Client: The target is the HicB-like antitoxin domain of a bacterial toxin-antitoxin system: MISSHHEYRGYVFTIEYVTEDPAFVVEFSDFPNIVTSGTTLSEAFQNACEALDLHLESLQKLRKRLPKPKHSLVVHTV

My starting design is a 71-residue minibinder: MSEVVRRFTIEVEGERFEVEELAYYGDDGRVRVYVFEVASPDIPATIVAPRRARLREVRRLIRFVLRRARQ

Backbone model:
């Protein structure tokens, strides 16, 4: 129904309100396999920031682009 | 660092998905987030939950991803 675009640390994510099971669901444009949600818009935003922080810390710790396994959802490690 | 805390199957809209639940620890040694890896060649998904997620929440997110992939 309604969705909005947000930005954190230069990365865009969308928060979509899902009326069927009321929740705000988050998707990341640059990381399409990562999802999170919240029961309020504020909670969903906070969870999005935490998920992104976790992912970026993982990449920084590896210092490199990761090999991207096809179809596998490699755990975005801290 | 992370560790696997559970492996389980979950049914969403008549389909079964194998899920691996991981706990990621922060610098203080407490769980920072839980991550649920869904092992499916059709709809790969990583679900991040900054607190202990109920199975209802995991099922909801799998349902969301499944419907998005099929539209």
């Amino acid at each position: 129904m309604i969705s909005s675009h947000h930005e954190y640390r230069g990365y865009v994510f969308t928060i979509e309100y899902v009326t069927e099971d009321p929740a705000f669901v988050v998707e990341f444009s640059d990381f399409p396999n990562i999802v999170t949600s919240g029961t309020t818009l504020s909670e969903a935003f906070q969870n999005a920031c935490e998920a992104l922080d976790l992912h970026l810390e993982s990449l920084q710790k590896l210092r490199k682009r990761l090999p991207k396994p096809k179809h596998s959802l490699v755990v975005h490690t801290v | 660092m992370s560790e696997v805390v559970r492996r389980f199957t979950i049914e969403v809209e008549g389909e079964r998905f194998e899920v691996e639940e991981l706990a990621y620890y922060g610098d203080d040694g407490r769980v920072r987030v839980y991550v649920f890896e869904v092992a499916s060649p059709d709809i790969p998904a990583t679900i991040v939950a900054p607190r202990r997620a109920r199975l209802r929440e995991v099922r909801r997110l799998i349902r969301f991803v499944l419907r998005r992939a099929r539209q």

Where does it sit?

Consultant: Binder strand 4 pairs with the target's edge strand around V35. On one side, binder Y24, R32 and V33 meet a target helix bearing E50, L54 and E57. On the other, the binder's helix lays L61 and F64 over target V25, with arginines reaching nearby acidic residues. All structures here are computed, and each mutation's effect is inferred from the predicted interface, not measured.

Client: What happens with L22Y and V65H?

Consultant: This mutant underperforms the start in silico. L22, in strand 2, has no lasting target contact, while helix residue V65 rests on target V35. A polar histidine may suit that greasy spot poorly, but the mutant has no reliable pose to check.

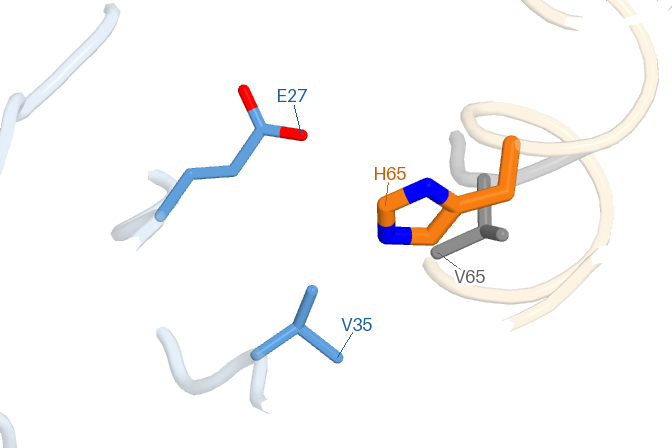
V65H overlaid on the earlier pose near target E27 and V35, with the old side chain gray, the new orange and target residues blue. The close-ups each come from a single predicted structure, whose polar contacts are dashed; a bond that most other predictions lack is treated as absent in the text.

Client: And V48I with P50S?

Consultant: The calculation strongly favors them, making this the current lead. Strand 4 slips by one residue: binder I47 takes over T46's backbone bonds to target N33 and V35. V48 bonds to target V35 and T36 and touches A51, whereas I48 simply leans on V35. Loop residue 50 leaves target N47 and grazes T36. Neither mutation can be credited alone.

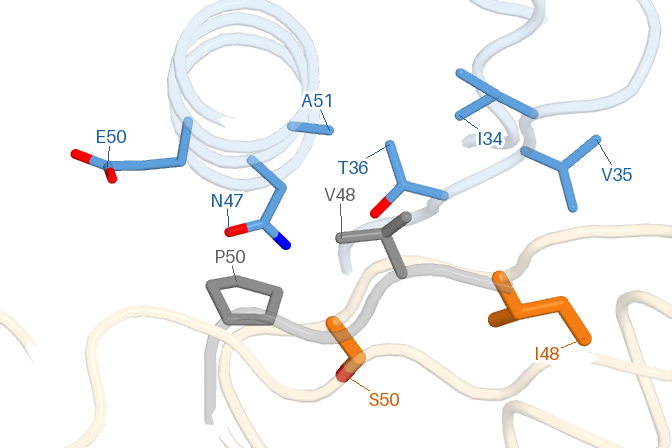
V48I and P50S with target I34, V35, T36, N47, E50 and A51.

Client: On that lead, P44G, A49L and S50P?

Consultant: They are predicted to be highly beneficial, and become the current lead. Strand 4 slips back, with I48 replacing A49 in the backbone pairing and nestling against target I34, A51 and L54. That fuller hydrophobic fit may help. Restored P50 regains target N47, L49 skims T36 and S37, and G44 brushes N33, which P44 does not.

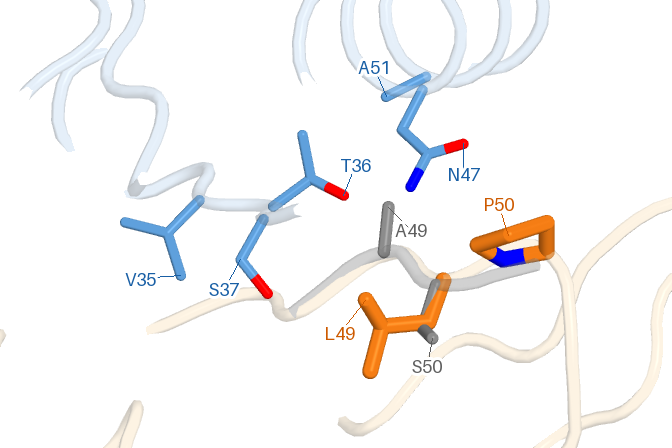
A49L and S50P with target V35, T36, S37, N47 and A51.

Client: What about I48F, L49F and R63H?

Consultant: This mutant badly underperforms the current lead in silico. F48 keeps isoleucine's contacts and adds target H55, while F49 stays peripheral. On the helix, H63 loses arginine's salt bridge to target D21, and R67's bridge to target E20 also goes. Lost charge pairing or aromatic crowding could be responsible.

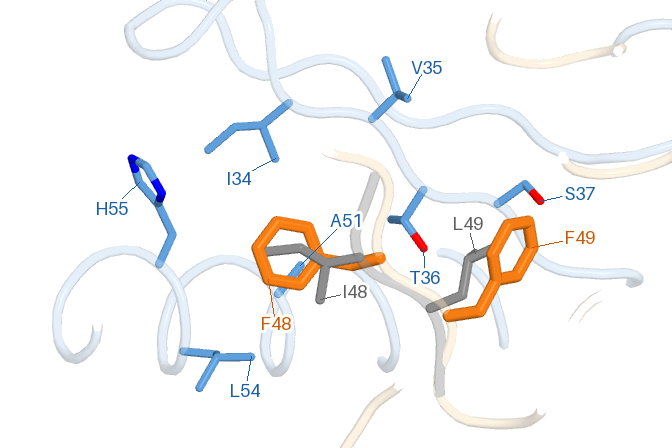
I48F and L49F with target I34, T36, A51, L54 and H55, the old binder overlaid on the new pose.

Client: R32Q, L61V and F64V?

Consultant: The calculation heavily disfavors them and finds no dependable pose. In the lead, R32 on strand 3 bridges target E50 and E57, while L61 and F64 cover target V25 and its neighbors. Glutamine lacks the charge, and valines probably lack the reach.

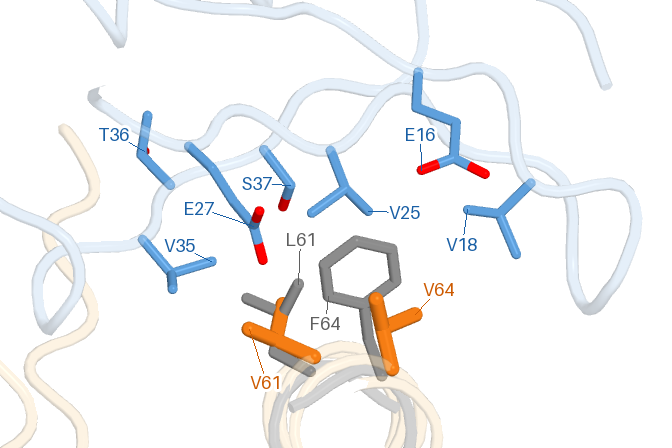
F64V and L61V with target V18, V25, E27 and S37.

Client: How about R32L, F64L and Q71M?

Consultant: The predicted effect is strongly deleterious. L32 loses both salt bridges. L64 keeps target V25 but gives up V18 and E27, suggesting that this surface suits a broad ring. The terminal residue 71 stays clear of the target either way.

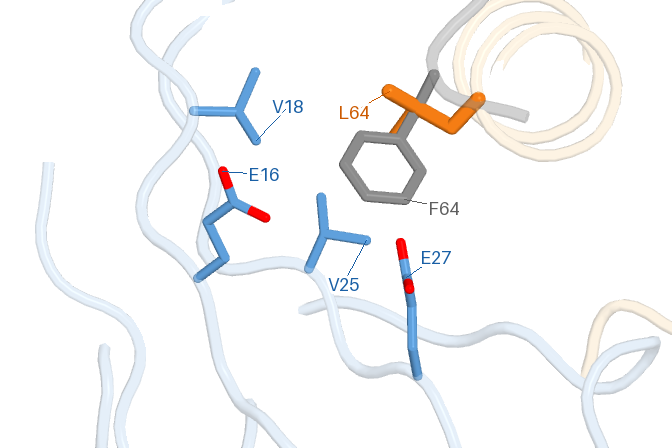
F64L with target E16, V18, V25 and E27.

Client: R32M, V35F and L61T?

Consultant: In silico, they underperform by a wide margin. The pose shifts and uncharged M32 loses arginine's contacts. Binder residue 35, on strand 3, goes from grazing target L54 to resting on it, but binder V33 loses that contact. T61 hydrogen-bonds to target S37, apparently a poor exchange for leucine's packing.

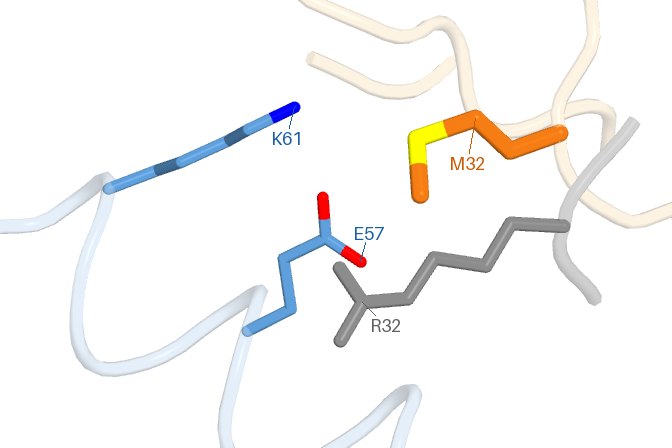
R32M with target E57 and K61, the old binder overlaid on the new pose.

Client: What do V33A, I48V and L49A do?

Consultant: They are disfavored by the calculation. A33 hardly reaches target L54, where valine covers both E50 and L54. V48 keeps the backbone bonds but loses target I34 and L54, and A49 loses leucine's marginal contacts. The smaller side chains seem to underfill the interface.

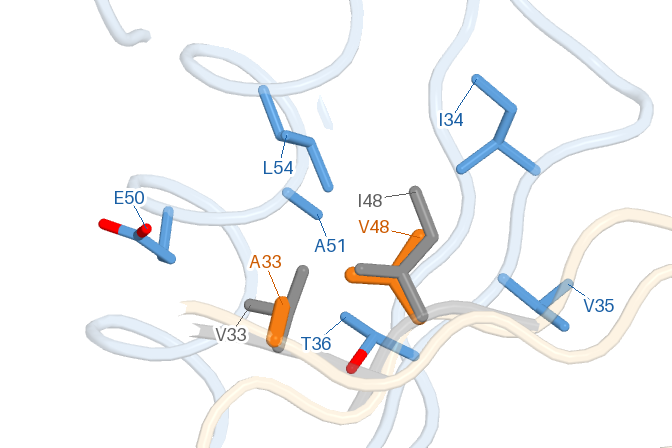
I48V and V33A with target I34, E50, A51 and L54.

Client: E11V, R51P and R60V?

Consultant: This mutant outperforms in silico and becomes the current lead. Position 11 in strand 1 and position 51 in a loop have no stable target contact before or after. Helix residue V60 lies against target D21, as arginine does. Binder L61 gains target V35 and T36, but the mutated residues' own contacts don't explain the improvement.

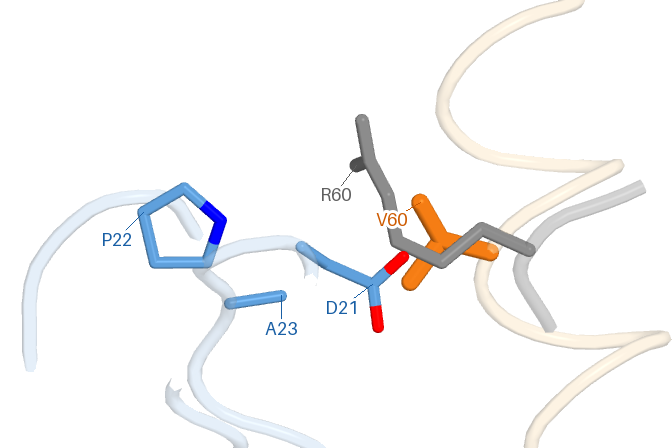
R60V with target D21, P22 and A23.

Client: Y24I, L61K and F64M?

Consultant: These are predicted to be severely deleterious, with no trustworthy pose. Y24, on strand 2, normally covers target L54, and L61 now spans target V25, V35, T36 and S37. Lysine would put a charge on that largely nonpolar patch, and both aromatic rings disappear.

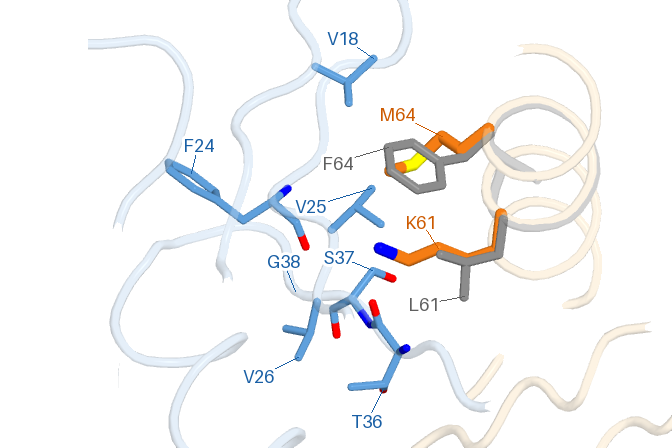
L61K and F64M overlaid on the earlier pose, with target V18, V25, T36 and S37.

Client: R32E with I47P?

Consultant: The pair is strongly disfavored by the calculation, and no convincing pose emerges. Glutamate would face like charges at target E50 and E57. Proline replaces an isoleucine lying on target V35 and may distort the pairing strand. Either could suffice.

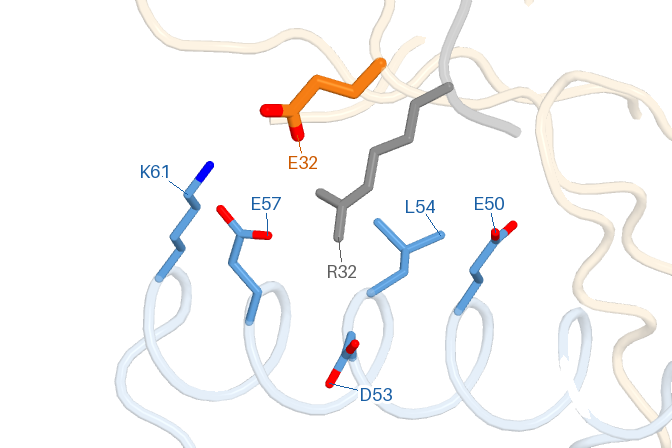
R32E with target E50, D53, L54, E57 and K61.

Client: R32M, R52M and R67H?

Consultant: This mutant greatly underperforms in silico. M32 only brushes target L54, with both salt bridges gone. Loop residue 52 is out of contact either way, and H67 loses just a faint touch on target E20, so position 32 is the likeliest cause.

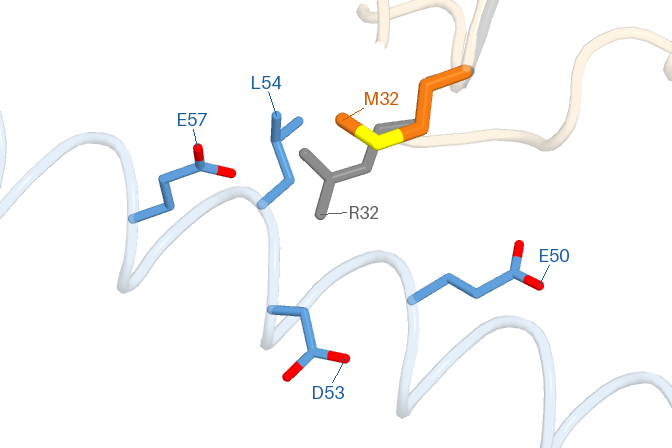
R32M with target E50, D53, L54 and E57.

Client: L49R, L61F and R67A?

Consultant: The calculation disfavors them sharply and yields no credible pose. L49 and R67 only skim the target in the lead, whereas L61 is central. Phenylalanine may fit its space poorly, though that remains an inference.

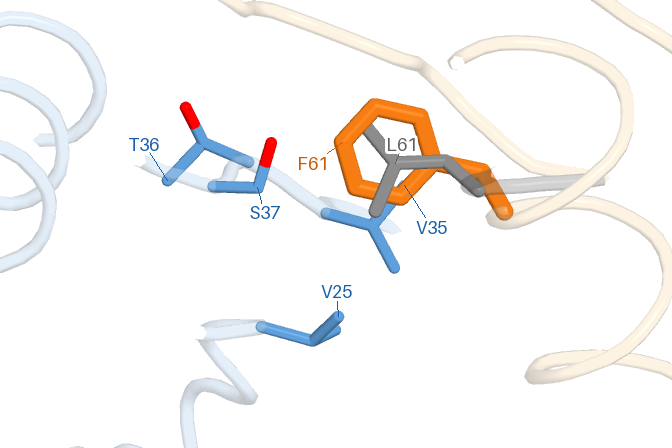
L61F with target V25, V35, T36 and S37.

Client: F64Y and R68Y?

Consultant: They are predicted to be deleterious. Y64 keeps phenylalanine's packing and adds hydrogen bonds to target E16 and E27. One helical turn along, Y68 trades arginine's salt bridges with those glutamates for a hydrogen bond to E16. Neutral hydroxyls seem not to replace the charge.

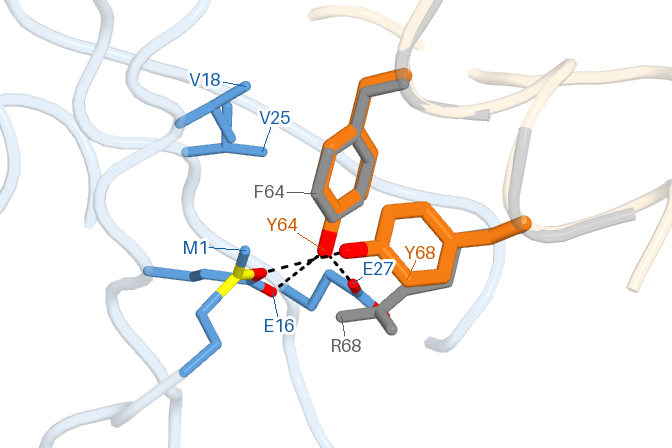
F64Y and R68Y with target E16, V18, V25 and E27.

Client: Y24L with binder V35A?

Consultant: In silico, this mutant underperforms by far. L24 still meets target L54, as tyrosine does, and A35 loses only valine's glancing touch there. The contacts don't explain so large a drop.

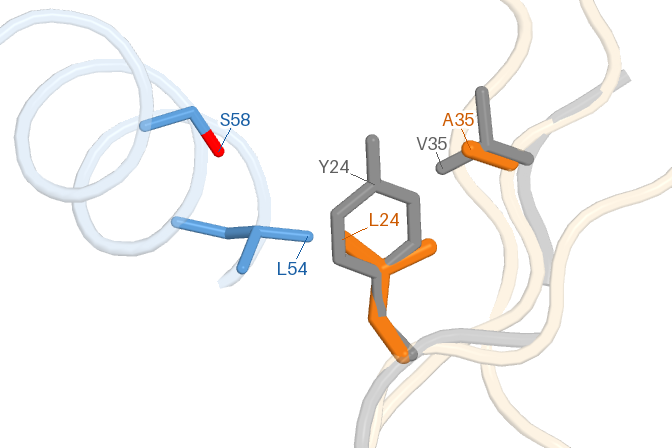
Binder Y24L and V35A with target L54 and S58.

Client: And binder V35Y, P50N and R68H?

Consultant: The calculation comes out strongly against them. Y35 loses the light contact with target L54. N50 swaps proline's packing on target N47 for hydrogen bonds to N47 and the S37 backbone, and strand 4 slips again. H68 forfeits both salt bridges and binder R32 loses target E50, which may outweigh the new bonds.

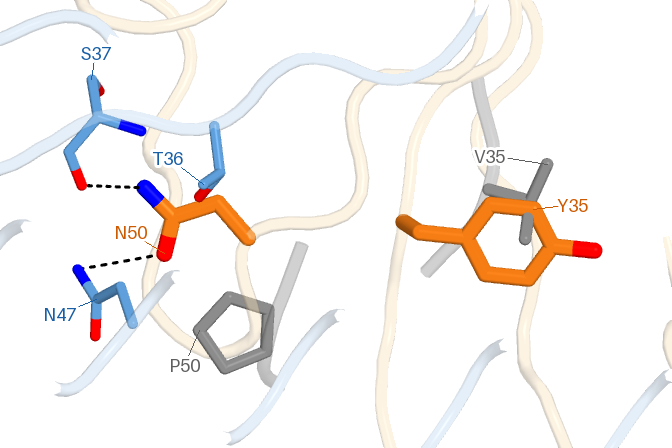
Binder P50N and V35Y with target T36, S37 and N47, the old binder overlaid on the new pose.

Client: Which design is best overall?

Consultant: The one carrying E11V, P44G, V48I, A49L, R51P and R60V, with P50 restored. It far outperforms the start in silico and has a confidently predicted interface: MSEVVRRFTIVVEGERFEVEELAYYGDDGRVRVYVFEVASPDIGATIILPPRARLREVRVLIRFVLRRARQ

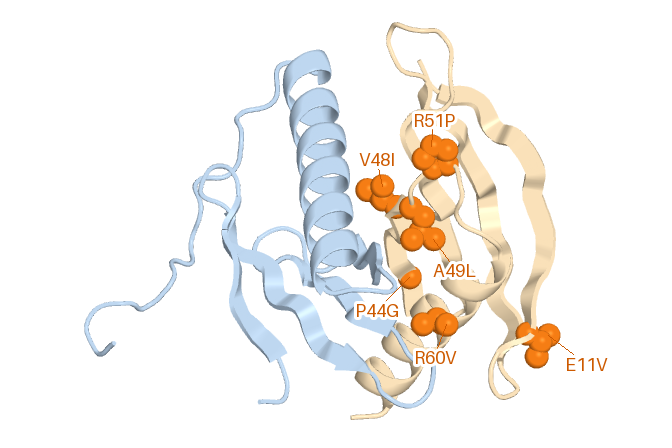
The final complex, with the target pale blue, the binder pale orange and side chains differing from the start as orange spheres.

Client: So what does this target want?

Consultant: Mutations always come in groups here, so individual preferences are inferred. The predictions favor a binder strand paired with target N33, V35 and T36 through T46 and I48, the isoleucine filling the space by target I34, A51 and L54. Binder Y24 and V33 cover target L54, and P50 meets target N47. On the binder helix, they favor leucine at 61 and phenylalanine at 64 over the patch around target V25.

Around that core, they favor arginines: binder R32 for target E50 and E57, R63 for D21, and R68 for E16 and E27. They argue against neutralizing or reversing those charges, shrinking the core side chains, putting polar or bulkier residues at 61, or placing proline in the middle of the pairing strand.